# Nanobody variants against a putative restriction endonuclease domain

Our target was a putative restriction endonuclease domain-containing protein from Cyanobacteriota.

Target sequence: MPGGTATHSAIAINISVFLGFLLRDRDFRLYNSDLRLWIPEYNCGTYTDLMIVNHEPEFNGDRKDEILNPLFIVEVLSPATEADDRGDKFRKYRSLPSFCE

Starting nanobody, numbered sequentially along the chain: QLQLVESGGGLVQAGGSLRLSCTASGRSNAMGWFRQGPGKEREFVALILRIGDGTYYADSVKGRFTISRDNAKNTLYLQMNSLKSEDTAVYYCAAGYIFSLSPEYYSYWGKGTRVTVSS

Modelled complex:
């Protein structure tokens, strides 16, 4: 059963509170790890710890659980996964037109 | 390529202050400071975000350190007050495109500047 550590979970919540407060009066929307990111150039979906979307989400087709347009991405801690996975995710994020570099 | 050059390290007595600078050739979504103490892994210190100009700090430095930025000079600062011997480390400026507390998600690094806090 996959799941995060207590430390990872607590930090993710702290960052969510921080960003929610920082951006509370601006036209941004924040989404936690329950929302899937679709990356068309790589034909893949992935999950992040948080995503920030400018104005409103663009959904992949008729799905309401999968978006195309993150402006900003949060990855709290490096998982105990291969370094190639982290590099691959980062390369894929940069392919999104909305992603702020 | 984004280039980062730190300065401002040195020897200081406990309770003292130092200000570190990091001159950058450009901006990114997240810029900040990490540090590596003797025999330890590189750890997060402070971060400033392009979005909202938000600042985020490690618990161990919150209230004592202040990160700031001068956009006209492309320079990131870390004001370190009330320094403790535990703050002794090489401090690294880092830049990346996602918000993370893990150094692995940062693509650009300076060479580091040494801070030594004597008791």
């Amino acid at each position: 059963m996959p799941g995060g550590t207590a430390t990872h979970s607590a930090i993710a919540i702290n960052i969510s509170v921080f960003l929610g407060f920082l951006l509370r009066d601006r036209d941004f929307r924040l989404y936690n790890s329950d929302l899937r990111l679709w990356i068309p150039e790589y034909n893949c979906g992935t999950y992040t710890d948080l995503m920030i979307v400018n104005h409103e989400p663009e959904f992949n087709g008729d799905r309401k659980d999968e978006i195309l347009n993150p402006l900003f991405i949060v990855e709290v801690l490096s998982p105990a996964t291969e370094a190639d996975d982290r590099g691959d995710k980062f390369r894929k994020y940069r392919s999104l037109p909305s992603f702020c570099e | 390529q984004l280039q980062l050059v730190e300065s401002g390290g040195g020897l200081v007595q406990a309770g003292g202050s130092l200000r570190l600078s990091c001159t950058a050739s450009g901006r990114s979504n997240a810029m900040g400071w990490f540090r590596q103490g003797p025999g330890k892994e590189r750890e997060f210190v402070a971060l400033i975000l392009r979005i909202g100009d938000g600042t985020y700090y490690a618990d161990s430095v919150k209230g004592r350190f202040t990160i700031s930025r001068d956009n006209a000079k492309n320079t990131l600062y870390l004001q370190m007050n009330s320094l403790k011997s535990e703050d002794t480390a090489v401090y690294y400026c880092a830049a990346g495109y996602i918000f993370s507390l893990s150094p692995e998600y940062y693509s650009y690094w300076g060479k580091g500047t040494r801070v030594t806090v004597s008791s």

Every structure and binding effect here was predicted by computation, and none was measured in a laboratory.

## 1. G54K and Y97W

The first mutant changed binder Gly54, which grazed target Phe18 and Leu22, and binder Tyr97, which rested on target Phe90, Phe99 and Glu101. Predicted binding dropped sharply, so the starting design remained our incumbent, the best so far. No reliable pose emerged, and we could not separate the two changes.

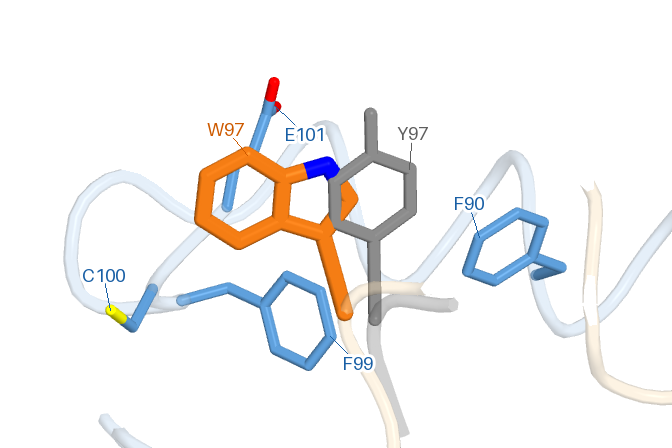
Y97W overlaid on the earlier pose, with the old side chain gray, the new one orange, and target Phe90, Phe99, Cys100 and Glu101 blue. The close-ups each come from a single predicted structure, whose polar contacts are dashed; the discussion ignores those that don't recur across predictions.

## 2. S100I

Binder Ser100 hydrogen-bonded to the backbone of target Glu75. Isoleucine was predicted to render the binder far less potent than the incumbent. Its placement was uncertain, but losing the serine hydroxyl probably mattered.

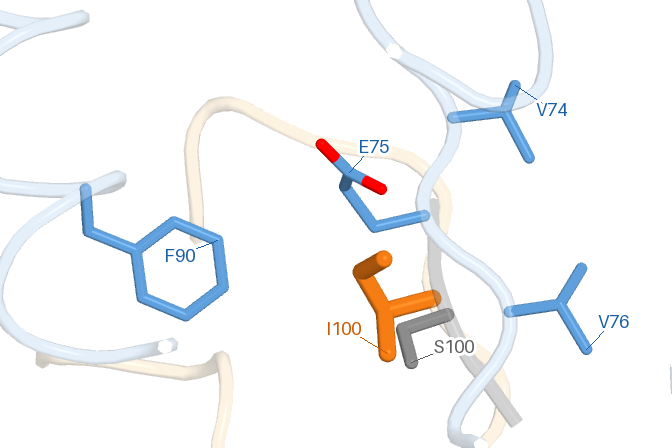
S100I beside target Val74, Glu75, Val76 and Phe90.

## 3. F99N

Binder Phe99 sat among target Ile15, Phe18, Leu19, Phe72 and Val74, pairing its backbone with Ile73 and Glu75. Asparagine appeared to impair modelled binding severely. There was no dependable structure, though a small polar amide would presumably fill that greasy pocket poorly.

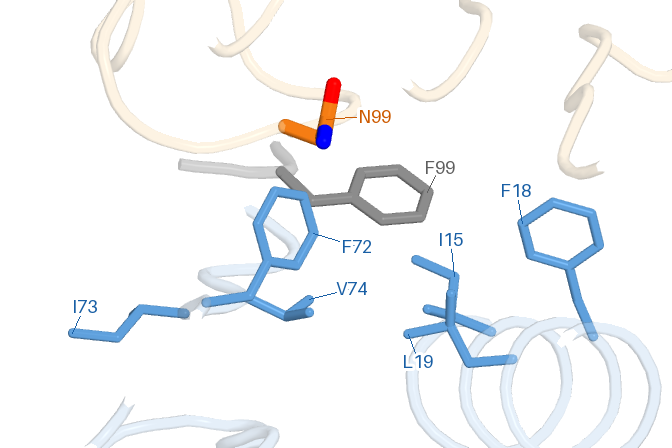
F99N overlaid on the earlier pose, among target Ile15, Phe18, Leu19, Phe72 and Val74.

## 4. R50W and S102R

Binder Arg50 touched target Cys100 and hydrogen-bonded to the Glu101 backbone. Binder Ser102 lay against target Leu77 and Ser78, bonding to the latter's backbone. Given both changes, computed binding dropped. The complex could not be placed with confidence, so contacts offered no explanation.

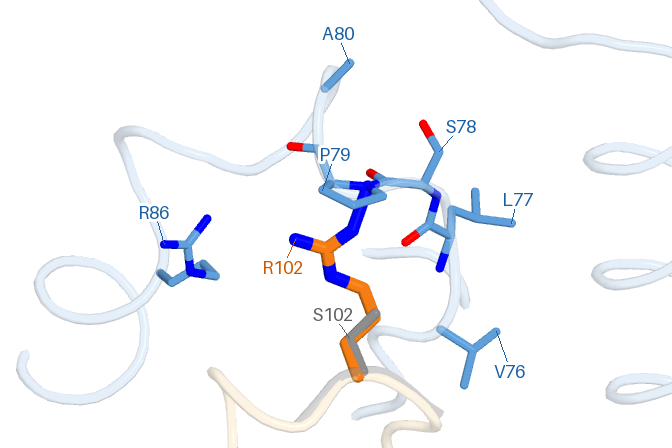
S102R near target Leu77, Ser78, Pro79 and Arg86.

## 5. I51Y

Binder Ile51 nestled among target Leu23, Phe28, Ile52 and Phe72. Tyrosine was expected to leave the binder much less potent. No convincing pose resulted; plausibly, this hydrophobic pocket could not accommodate a long ring with a polar tip.

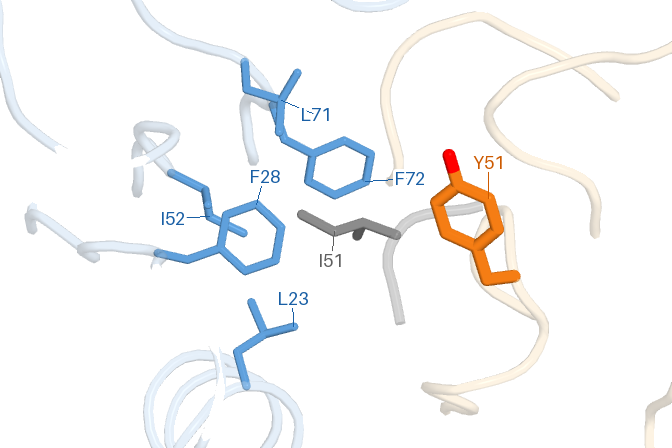
I51Y overlaid on the earlier pose, among target Leu23, Phe28, Ile52 and Phe72.

## 6. A30V

Binder Ala30 had no consistent contact with the target. Valine appeared to improve predicted binding greatly, and this mutant became the incumbent. Val30 now reached target Phe72, although binder Ile51 lost touch with target Ile52. The added methyl groups probably helped bury an aromatic ring that the binder already partly surrounded.

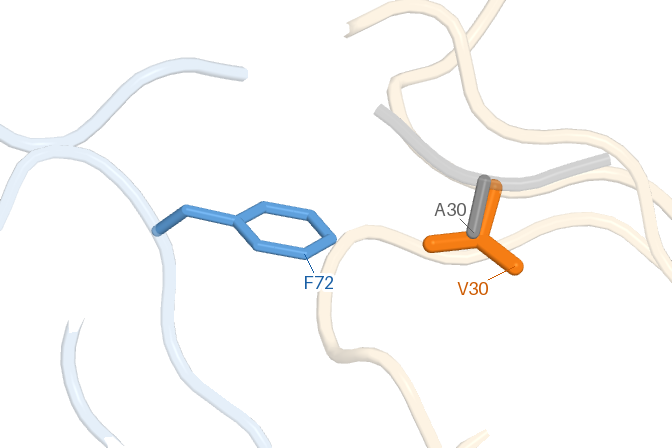
A30V beside target Phe72.

## 7. S102K

With Val30 carried forward, binder Ser102 leaned on target Leu77. Given lysine there, predicted binding fell. Lys102 only brushed target Val76 and Pro79. Binder Ser100 and Leu101 also lost their hydrogen bonds to target Val76, and Leu101 left target Ile11. The long side chain may have pried the neighboring loop residues away.

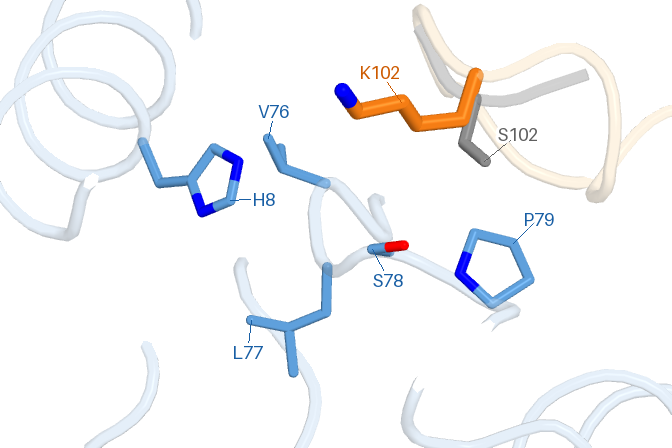
S102K near target Val76, Leu77, Ser78 and Pro79.

## 8. L101F and E104R

Binder Leu101 touched target Ile11 and paired backbones with Val76, while binder Glu104 lay against target Arg86. Together, the changes were predicted to make the binder less potent.

Phe101 reached target Ile11 and Ile15 but lost the backbone bond, and binder Phe99 lost target Leu19. Arg104 bonded to the backbone of target Glu82 while lying against the likewise positive Arg86. Either the missing bond or charge repulsion could have contributed.

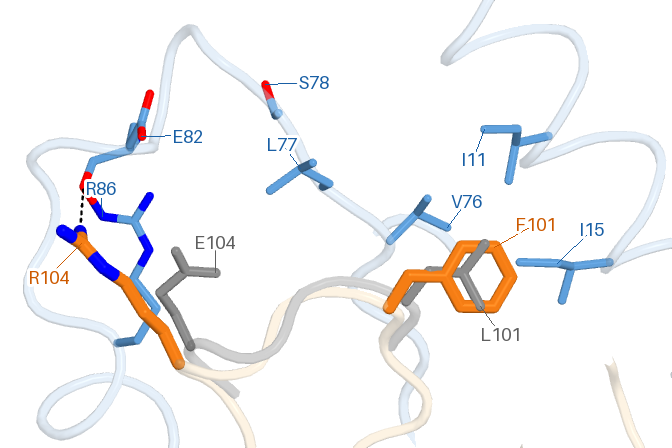
L101F and E104R with target Ile11, Ile15, Val76, Glu82 and Arg86.

## 9. I98Y and L101Y

Binder Ile98 fitted against target Ile73, Val74, Glu75, Phe90 and Tyr93, and binder Leu101 met target Ile11 and Val76. The two tyrosines appeared to impair computed binding badly. Without a trustworthy pose, crowding at either site was only a guess.

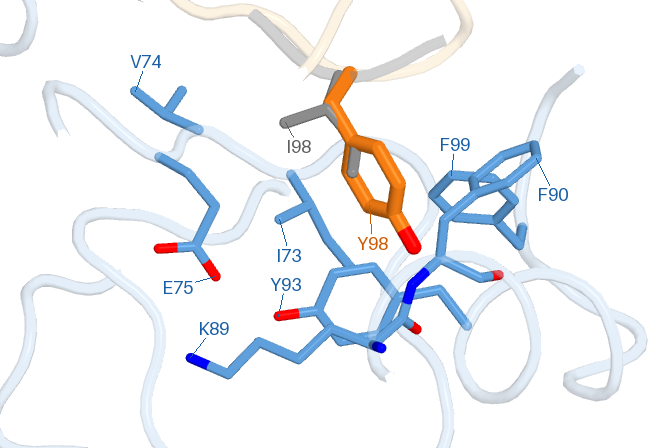
I98Y overlaid on the earlier pose, among target Ile73, Val74, Glu75, Phe90 and Tyr93.

## 10. F99I and S100G

Recall that binder Phe99 filled a hydrophobic pocket; its neighbor Ser100 now bonded to the backbones of target Glu75 and Val76. With both changed, modelled binding declined.

Ile99 kept the backbone pairing but packed only against target Val74, and Gly100 made just glancing contact. Binder Val30 and Leu49 lost target Phe72, and binder Ile98 lost target Val74, though binder Tyr56 gained target Asn14. Backbone pairing alone seemed insufficient once the ring and hydroxyl were gone.

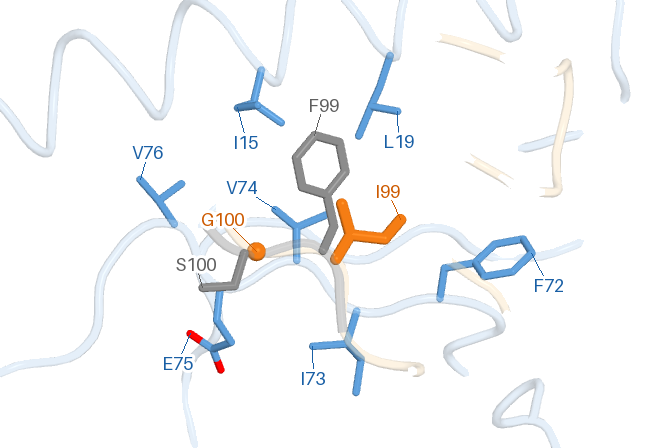
F99I and S100G with target Ile15, Phe72, Val74, Glu75 and Val76.

## 11. R50Y and S100M

Both binder residues hydrogen-bonded to target backbone, Arg50 at Glu101 and Ser100 at Glu75 and Val76. The changes were computed to render the binder far less potent. No clear pose emerged. Methionine, like isoleucine and glycine before it, lacked the hydroxyl, but Tyr50 might also have contributed.

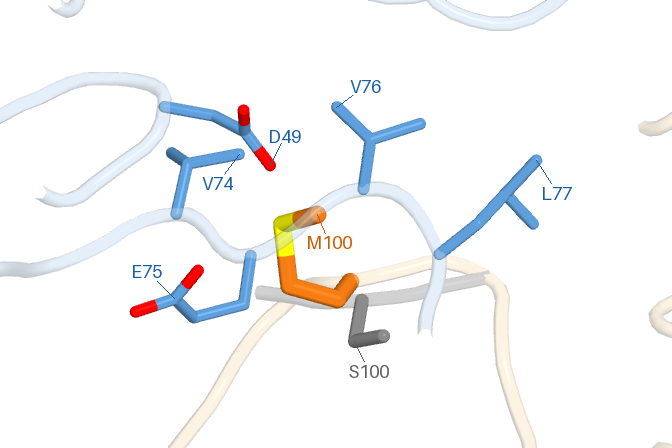
S100M overlaid on the earlier pose, near target Asp49, Glu75 and Val76.

## 12. R50V and Y97W

Here binder Arg50 again started out bonded to target Glu101, with binder Tyr97 against target Phe90, Phe99 and Glu101. The pair appeared to improve predicted binding, and both changes joined Val30 in a new incumbent.

Val50 gave up the hydrogen bond and merely skimmed target Phe72. Trp97 covered target Phe90, Phe99 and Cys100, and binder Ile51 regained target Ile52. The broader ring may have suited that aromatic patch, although neither change was tested alone. In hindsight, Lys54 became the likelier culprit in our first mutant.

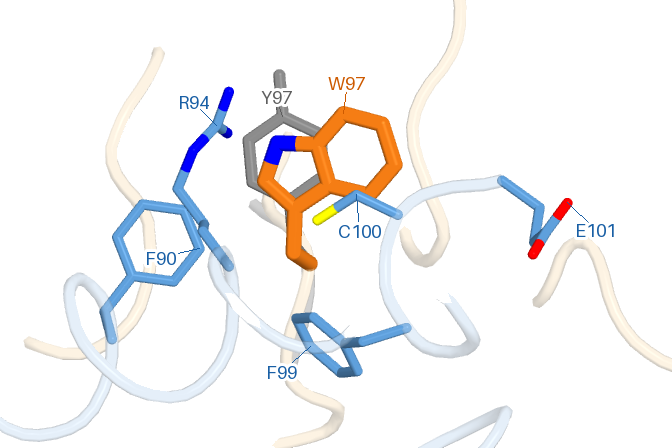
Y97W against target Phe90, Phe99, Cys100 and Glu101.

## 13. L101F

This time phenylalanine came alone, replacing the binder leucine that touched target Ile11 and paired backbones with Val76. Predicted binding dropped steeply against the new incumbent. Again the ring reached target Ile11 and Ile15, and again the backbone bond vanished. Extra hydrophobic contact apparently did not pay for disturbing the main chain.

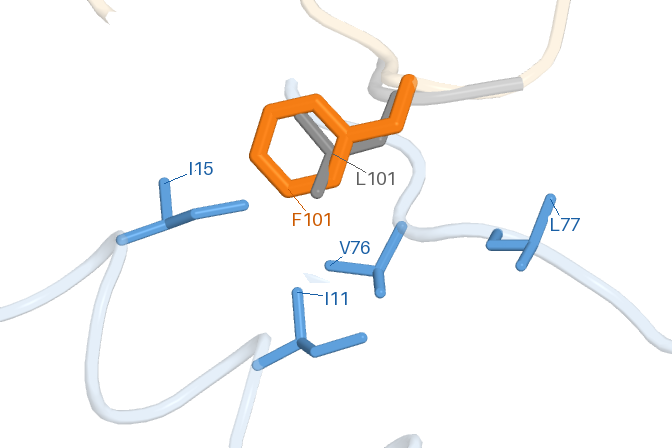
L101F with target Ile11, Ile15, Val76 and Leu77.

## 14. I51V and G54S

Binder Ile51 occupied the pocket of target Leu23, Phe28, Ile52 and Phe72, while binder Gly54 lightly met target Phe18 and Leu22. These changes were predicted to leave the binder much less potent. The pose was unresolved; valine may have underfilled the pocket, or serine may have crowded the target helix.

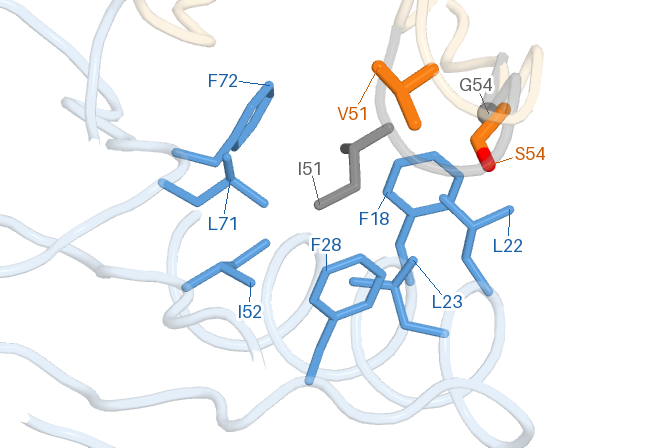
I51V and G54S overlaid on the earlier pose, near target Phe18, Leu22, Leu23, Phe28 and Phe72.

## 15. Y56Q and S107M

Binder Tyr56 lay across target Ile15 and Phe18, whereas binder Ser107 scarcely reached target Phe90. The changes appeared to impair modelled binding heavily. We had no reliable structure, and losing the aromatic face was a plausible cause that this pair could not isolate.

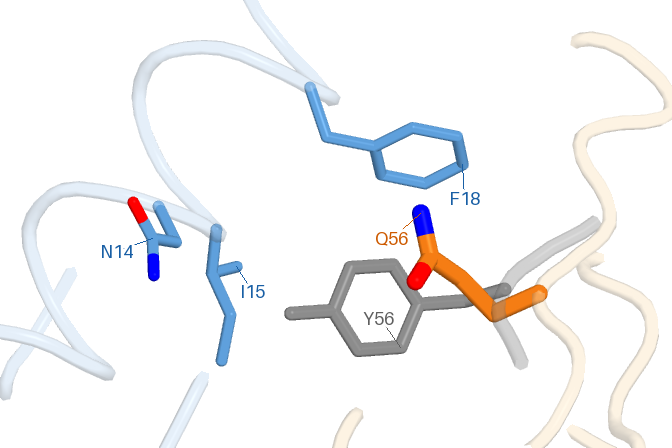
Y56Q beside target Asn14, Ile15 and Phe18.

## 16. G54D

Binder Gly54, at the edge of target Phe18 and Leu22, now changed alone. Given aspartate, computed binding fell a long way. No credible pose remained. Lysine, serine and aspartate had all accompanied large losses, suggesting a need for glycine's small size or backbone freedom.

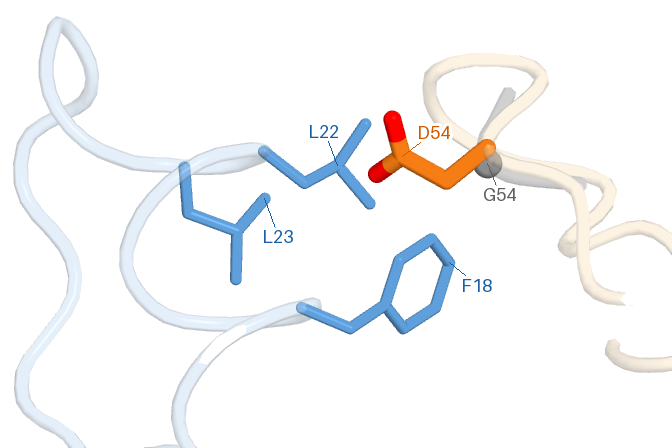
G54D overlaid on the earlier pose, near target Phe18, Leu22 and Leu23.

## 17. Y56L

Leucine next replaced the binder's Tyr56 ring over target Ile15 and Phe18. It was expected to render the binder far less potent. Leu56 found no lasting target contact, so hydrophobicity alone seemed inadequate without the ring's reach and flat face.

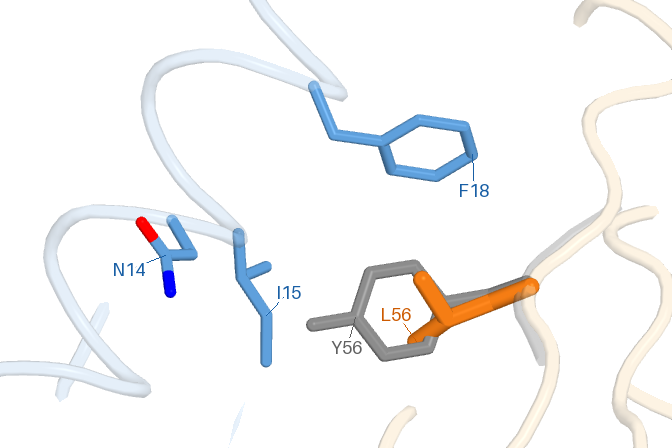
Y56L beside target Asn14, Ile15 and Phe18.

## 18. L101V

This change shortened binder Leu101, the partner of target Ile11 and Val76. It appeared to impair predicted binding severely. Val101 lost the backbone bond and only grazed target Ile11 and Glu75 through Leu77, although binder Phe99 regained target Leu19. With larger and smaller residues both faring worse, leucine's particular shape probably mattered.

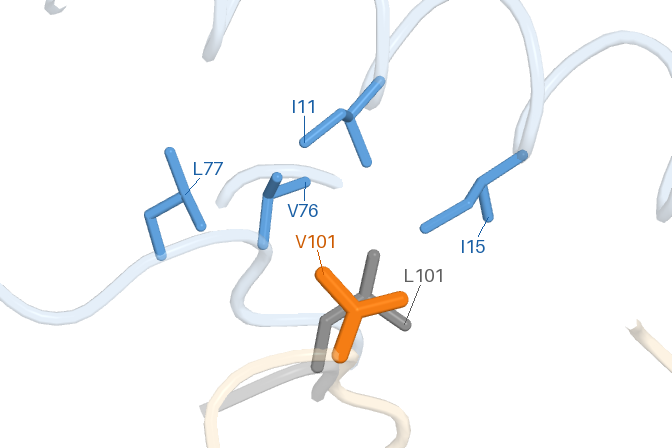
L101V with target Ile11, Ile15, Val76 and Leu77.

## 19. Y105L

Binder Tyr105 rested against target Glu75, Ser78 and Arg86. With leucine, modelled binding dropped. Leu105 kept Ser78 and Arg86 but lost Glu75. Binder Phe99 regained target Leu19, and the backbone of binder Glu104 bonded to target Arg86, but these gains apparently could not replace the ring's coverage.

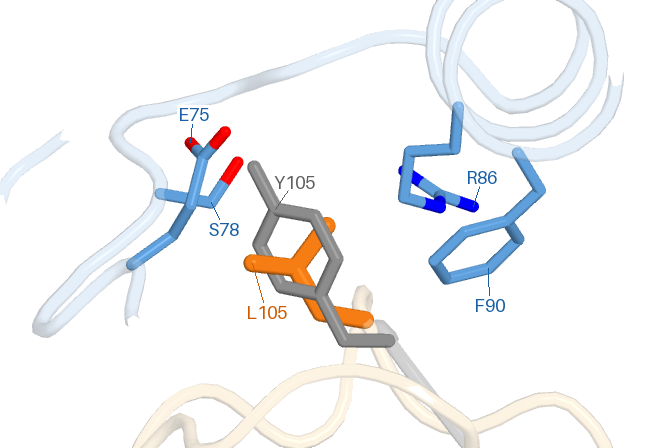
Y105L near target Glu75, Ser78, Arg86 and Phe90.

## The final design and what the predictions favored

The best design was mutant 12, carrying A30V, R50V and Y97W. It had a confidently modelled interface and was predicted to bind far better than the start.

Final sequence: QLQLVESGGGLVQAGGSLRLSCTASGRSNVMGWFRQGPGKEREFVALILVIGDGTYYADSVKGRFTISRDNAKNTLYLQMNSLKSEDTAVYYCAAGWIFSLSPEYYSYWGKGTRVTVSS

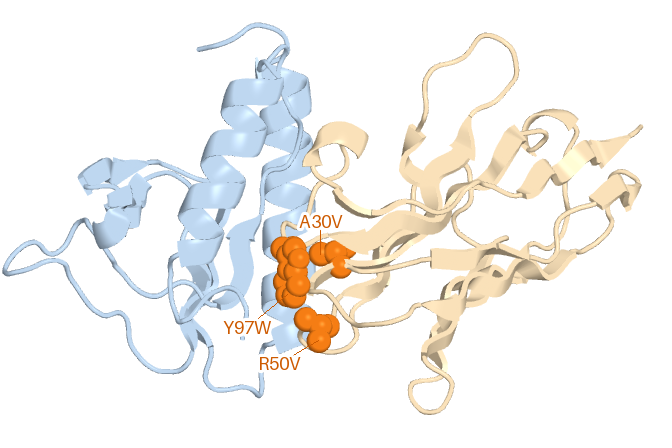
The whole final complex, with the target pale blue, the binder pale orange, and the side chains changed by A30V, R50V and Y97W as orange spheres.

So what did this target want? The predictions favored a binder loop running along target residues 73 to 78, combining backbone hydrogen bonds with closely fitted side chains. On the binder, that meant aliphatic Ile98, aromatic Phe99 and leucine at 101, with small hydroxyl-bearing serines at 100 and 102.

Around that loop, they favored hydrophobic binder residues Val30, Leu49 and Ile51 enclosing target Phe72. They also favored tyrosines at binder positions 56 and 105, and Trp97 on the target's aromatic patch, at least when paired with Val50.

They argued against adding a side chain at binder position 54, resizing 51 or 101, removing the rings at 56, 99 or 105, losing the hydroxyl at 100, or placing a long, positively charged residue at 102.